Minibinder variants against a guanylate cyclase domain-containing protein

An exposed strand edge, flanked by helices and loops bearing both nonpolar and charged side chains, poses a mixed chemical problem: a binder has to pair with the backbone while suiting the uneven surface on either side. Here that site belonged to a guanylate cyclase domain-containing protein from Alphaproteobacteria, and the binder was a 71-residue minibinder. All structures and outcomes below were computed, and none was tested experimentally.

Target sequence: MAVILAADVVGFSRLMEVDEERTHAALNTCNSAIAGLVSKHSGRIFAIAGDSFLAEFASPVEAMRAAIEFQEDVSGRSFDLPEGLQMRFRIGINLGDVIVDGGNLFGDGVNVAVRLEALAEPGGICLSSAVYEQVADSDVKPAANPIKDRPPFRFEVGHRSDQRPASFRH

Starting binder: GPPLPKAIVEKTEGEDQDGRMIKAVRFEFELPEPHPIRIADPKPMTKKQAREIAEKFAARIGKEFEIDVRL

This is the structural model for those sequences.
């Protein structure tokens, strides 16, 4: 069982068509922000493919906090994009079974997270029932930094993921 | 003081990638940039349960809201 967060940019191909250089710079800014927030909440990014991110978290509460903070961070930024274009993310969060292969995760738990991402509204979050139940039953506590260090997750801009699930589509 | 911003909880439907209708409960918080939260295919929830969940989401946002449950 793993907590999986999946995110992508709404209309990314269109943004790239309008201005590739500025869209890439805005994405890099968002990549840096999400990497910090994922680490802050005891998670790790295990896959990046273009505008899409997959991350694993220790608990549904931590994943939800990271998602909310990320959406607020992105919405508060002024991106240098043409004609008032904005970069907005969709986020899906699932708790489910995964297959571990080195530093990568795949399987049904990842596939469902990606489907939930597609159901999220721009700038919004979509949760599975299992995630909501864990969040609903938890106490509200002050935000906390990760208790344990996690190894840095290494990724390269534009690197293909060989482990993408078949349903991971945009 | 000023009136609190609203949080609306309502039933919604969405269509998945296969064309199937998915039932959801949508939480929308009145913010300058809203970040609506959907719970896909949830177990039935009472108005009291929905209010408690909205309160937990509001606490994670760090703001108070007047919660309007429209289930």

In the starting model, the binder's third strand paired with target Ile125 and Leu127, while its helix lay against target Met64, Ile68 and Tyr132. Each substitution was made in the working design, meaning the best one so far, and compared with it.

The binder bearing E33Q was predicted to engage the target about as tightly as the starting design. Binder Glu33, in a loop, had rested against target Ser75, which the glutamine only grazed. Neither the charge nor that contact seemed to matter much, and Glu33 stayed.

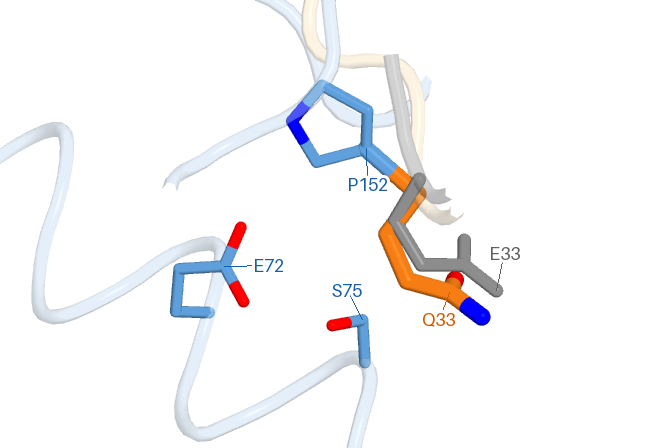
E33Q near target Glu72 and Ser75, with the old binder laid onto the new pose, the old side chain gray, the new one orange and target residues blue. Only one of the repeated predictions is pictured each time, with dashes for its possible hydrogen bonds; the text goes by what most predictions agree on, which may be fewer bonds.

With I39Y, binding was expected to decrease relative to the working design. Binder Ile39, on the third strand, had leaned on target Tyr132, and the variant could not be placed reliably on the target. The aromatic ring may have been too bulky beside the paired strands. Ile39 was retained.

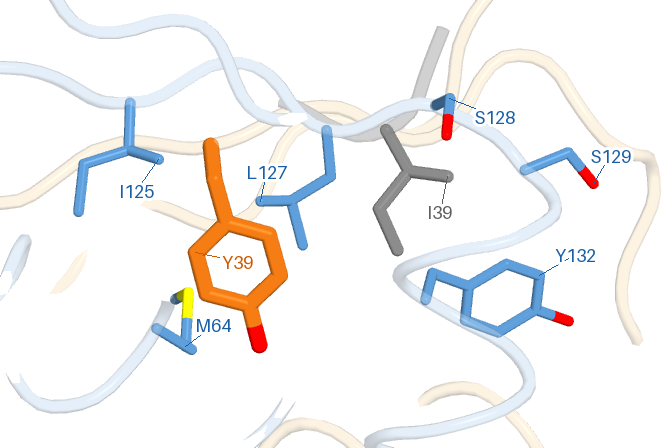
I39Y laid onto the earlier design's pose, with target Met64, Leu127 and Tyr132.

Predicted binding after I39V was on par with that of the working design. Valine met target Tyr132 as isoleucine had, suggesting that a compact, branched nonpolar side chain was enough here. The working design was unchanged.

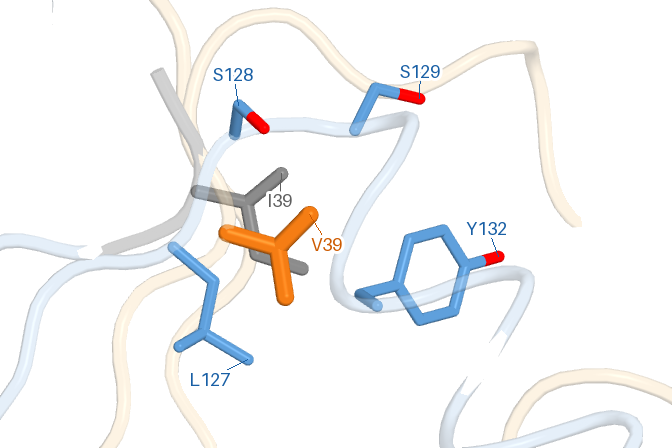
I39V beside target Leu127 and Tyr132.

R38L was computed to be strongly favorable for binding. Binder Arg38, on the third strand, had formed a salt bridge with target Glu121 and a hydrogen bond to the backbone of target Leu119. Leucine gave these up but kept the strand pairing and the contact with target Cys126. Elsewhere, binder Glu33 gained a salt bridge with target Arg88, and binder Arg60 lost its hydrogen bond to target Ser138. A compact nonpolar side chain probably cost less to bury here than a flexible, charged one. R38L was carried forward.

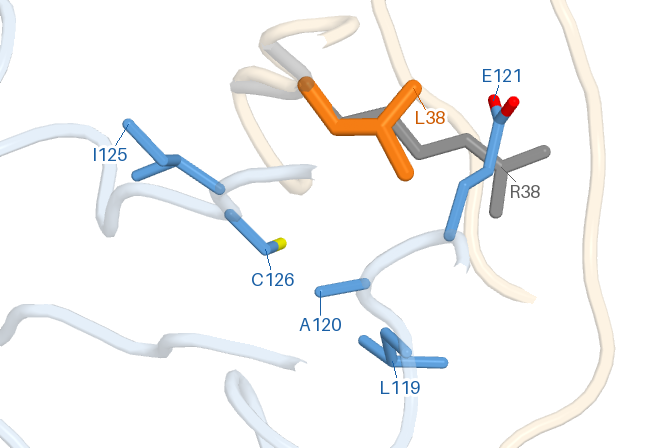
R38L among target Leu119, Glu121 and Cys126.

The binder bearing K43P was predicted to hold the target more tightly than the working design. Binder Lys43, in the loop after the third strand, had made a salt bridge with target Glu133. Proline lay against both Glu133 and the ring of target Tyr132, while the bridge from binder Glu33 to target Arg88 disappeared. The added ring contact, or a stiffer loop, may have outweighed the lost charge pairs. K43P was kept.

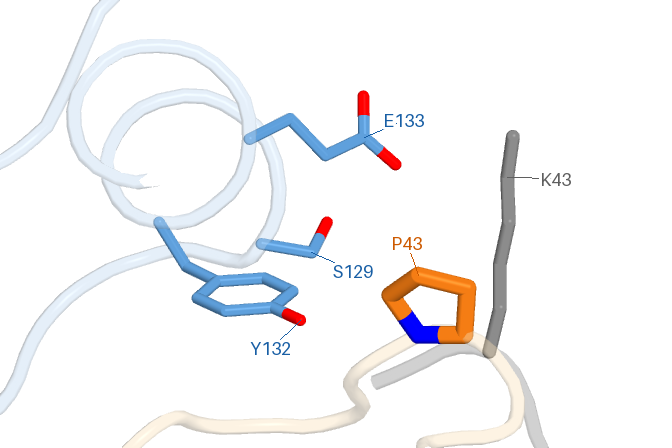
K43P next to target Tyr132 and Glu133.

With A24L, binding was expected to stay level. Binder Ala24, on the second strand, had only brushed target Phe168, and leucine found no lasting partner. Binder Thr12 and Glu13 also lost their contacts with the target's Phe168 and Arg169 segment, and the contacts did not explain why this cost so little. Ala24 stayed.

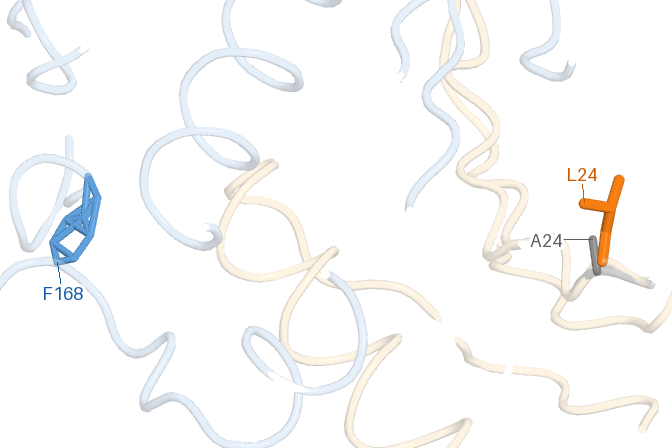
A24L with target Phe168.

Modelled binding after L38Y was worse than that of the working design. Binder Leu38 had touched target Cys126 and Phe168. Tyrosine preserved these contacts and the strand pairing, and added a hydrogen bond to target Glu121. However, binder Asp18 lost its salt bridge with target Arg115, and binder Pro43 parted from target Glu133. As with arginine, reaching Glu121 apparently did not repay fitting in a larger, more polar side chain. Leu38 remained.

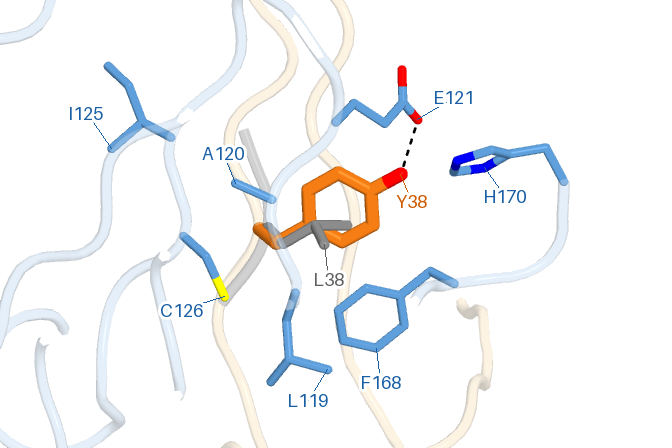
L38Y among target Glu121, Cys126 and Phe168.

E13L was computed to be strongly unfavorable. Binder Glu13, on the first strand, had paired backbone to backbone with target Arg169, and the variant gave no trustworthy bound arrangement. Leucine has the same backbone groups, so that contact alone did not explain the drop, though a polar side chain may have suited the position better. The substitution was dropped.

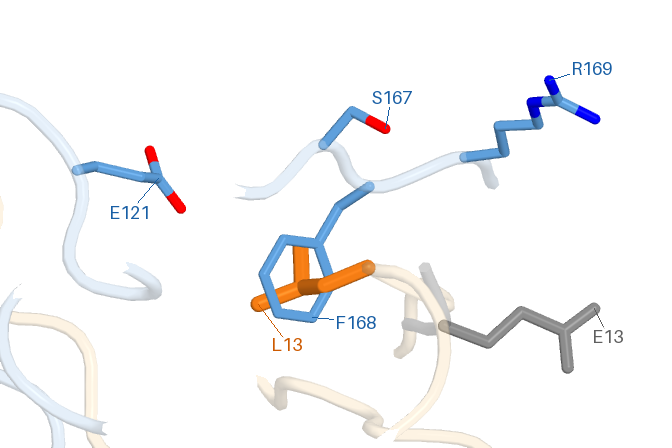
E13L laid onto the earlier design's pose, near target Ser167, Phe168 and Arg169.

The binder bearing F57W was predicted to engage the target far less tightly than the working design. Binder Phe57, on the helix, had nestled against target Met64 and Leu127, whereas tryptophan reached only Met64. The binder shifted, separating its Ile53 from target Val135, its Arg60 from target Ile68 and its Glu15 from target Ser167. The larger indole probably did not fit this nonpolar patch, and Phe57 was retained.

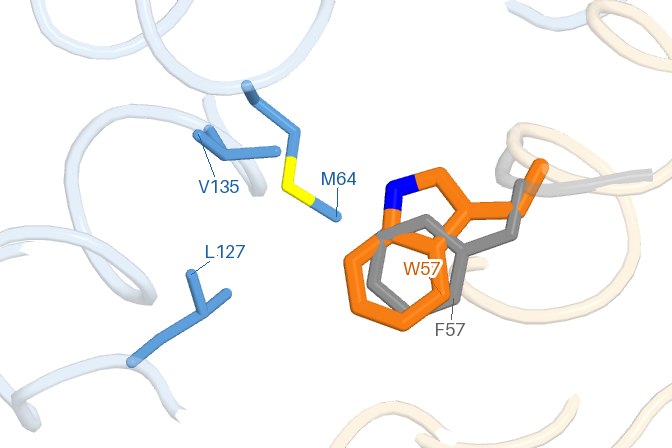
F57W with target Met64, Leu127 and Val135, the old binder laid onto the new pose.

With M45K, binding was expected to fall sharply. Binder Met45, in a loop, had lain against target Tyr132, but lysine held no steady contact. The binder moved, gaining contacts with target Arg115, Leu119 and Ser129 while its first strand let go of target Phe168 and Arg169. A charged tip was likely a poor replacement for methionine's nonpolar cover of the ring. Met45 stayed.

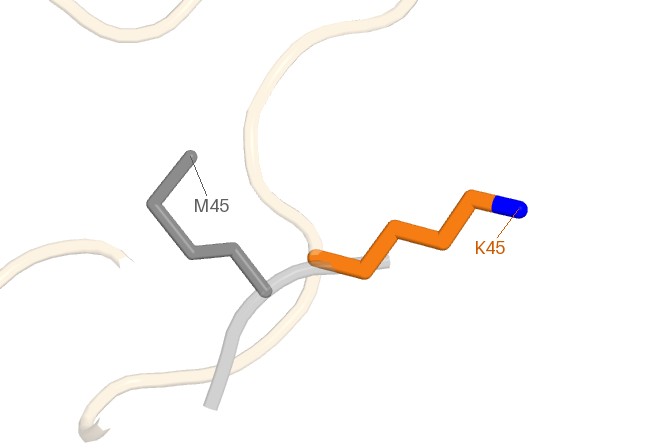
M45K with the old binder laid onto the new pose and no target residue near enough to draw.

Predicted binding after A24K was far worse than that of the working design. Binder Ala24 had sat just within reach of target Phe168, and the variant's position on the target was uncertain. Since leucine had been tolerated, lysine's charge or longer reach seemed a likelier cause than added bulk alone. The substitution was set aside.

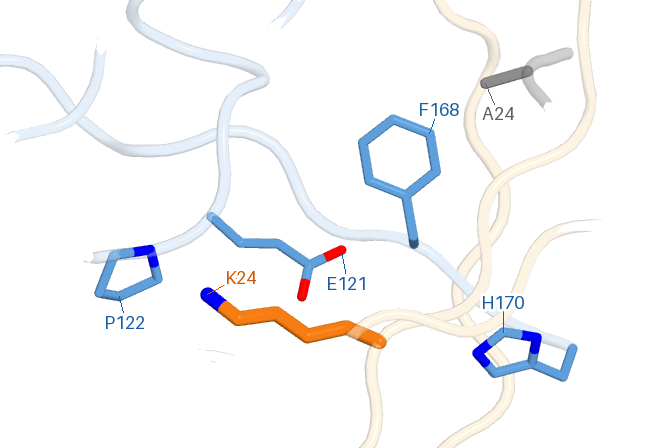
A24K laid onto the earlier design's pose, near target Glu121, Phe168 and His170.

E10H had essentially no computed effect on binding. Binder Glu10, on the first strand, had made only glancing contact with target His170, and histidine settled against nothing on the target. The position appeared peripheral, and Glu10 was left in place.

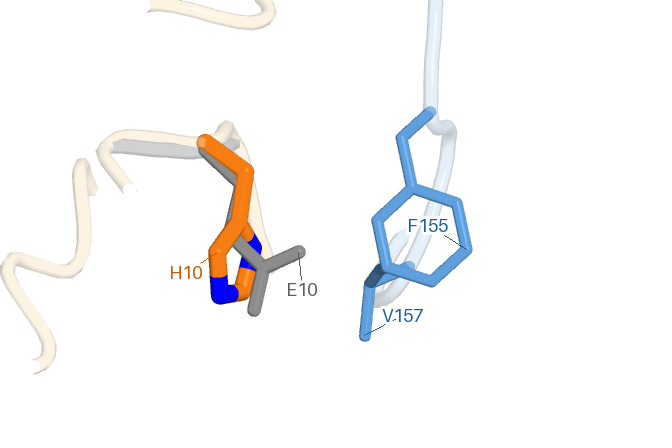
E10H with target Phe155 and Val157, the old binder laid onto the new pose.

The binder bearing H35Y was predicted to grip the target less tightly than the working design. Binder His35, in the loop before the third strand, had rested on target Gln71 and Glu72 and hydrogen bonded to the backbone of target Gly123. Tyrosine kept that packing and reached target Ile68, but hydrogen bonded to Glu72 instead, and binder Pro43 lost touch with target Glu133. Histidine's bond to the backbone may have been worth more than its replacement. His35 remained.

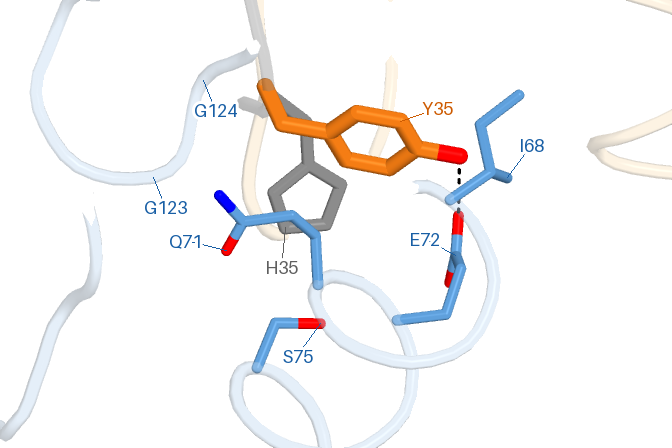
H35Y among target Ile68, Gln71, Glu72 and Gly123.

With R60M, binding was expected to increase. Binder Arg60, on the helix, had touched target Ile68 and formed a salt bridge with target Glu69, but it also lay against the like charge of target Arg65. Methionine settled among target Val61, Met64, Ile68 and Val140. Binder Ala59 gained a backbone hydrogen bond with target Ala143 and binder Arg20 no longer sat near target Arg115, although binder Pro43 lost contact with target Glu133. Filling a nonpolar patch and easing charge repulsion plausibly both helped. R60M joined the working design.

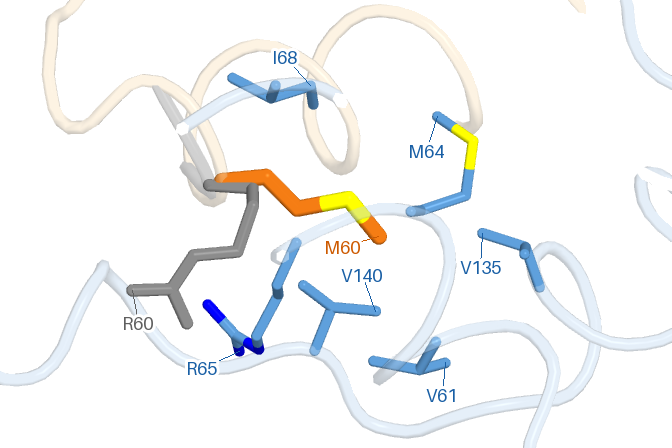
R60M with target Val61, Met64, Arg65, Ile68 and Val140, the old binder laid onto the new pose.

Modelled binding after Q17I matched that of the working design. Binder Gln17, in a loop, had skimmed target Ala118, while isoleucine leaned on target Arg115. Nonpolar contact with that flexible, charged side chain apparently added little, and Gln17 stayed.

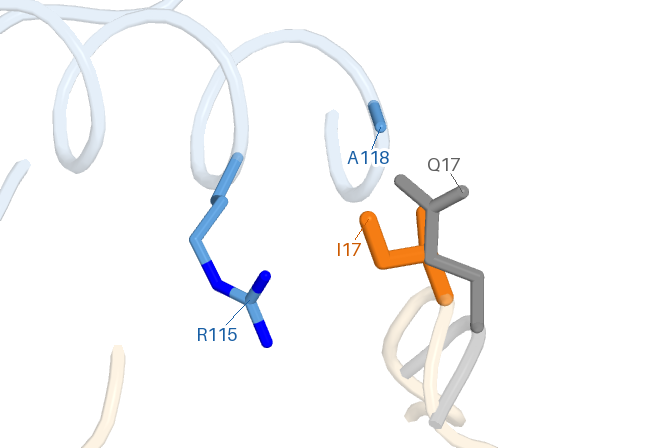
Q17I beside target Arg115 and Ala118.

E13Q was computed to be about neutral for binding. Binder Glu13 had made a backbone hydrogen bond with target Arg169, and glutamine kept no persistent target contact. Neither that bond nor the negative charge therefore seemed essential, and leucine's poor showing more likely reflected its nonpolar character or shape. Glu13 was retained.

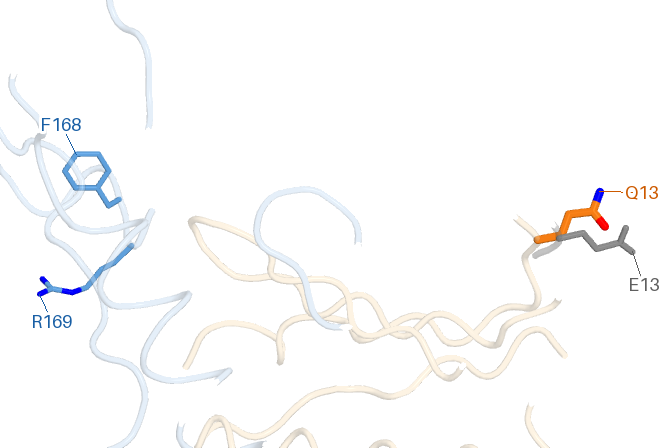
E13Q near target Phe168 and Arg169.

The best design overall carried R38L, K43P and R60M. It was predicted to bind far better than the starting design, and its interface was modelled with confidence.

Final binder: GPPLPKAIVEKTEGEDQDGRMIKAVRFEFELPEPHPILIADPPPMTKKQAREIAEKFAAMIGKEFEIDVRL

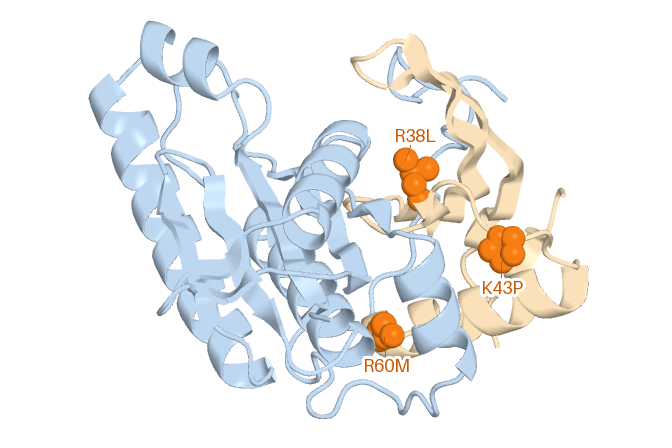
The whole final complex, with the target pale blue, the binder pale orange and the side chains from R38L, K43P and R60M as orange spheres.

Taken together, the predictions favored a binder whose Pro36, Leu38 and Ala40 paired with the backbone of target Ile125 and Leu127, surrounded by well-sized nonpolar side chains. On the binder, that meant leucine at 38 against target Cys126 and Phe168, with isoleucine or valine at 39, proline at 43 and methionine at 45 around target Tyr132. On its helix, it meant phenylalanine at 57 and methionine at 60 over the patch around target Met64. They also favored histidine at binder position 35, bonded to the backbone of target Gly123, and a polar residue at 13, while the changes tried at 10, 17 and 33 made little difference. They disfavored larger aromatic rings at 35, 38, 39 and 57, leucine at 13, and positively charged side chains at 24, 38, 43, 45 and 60, even where these formed salt bridges.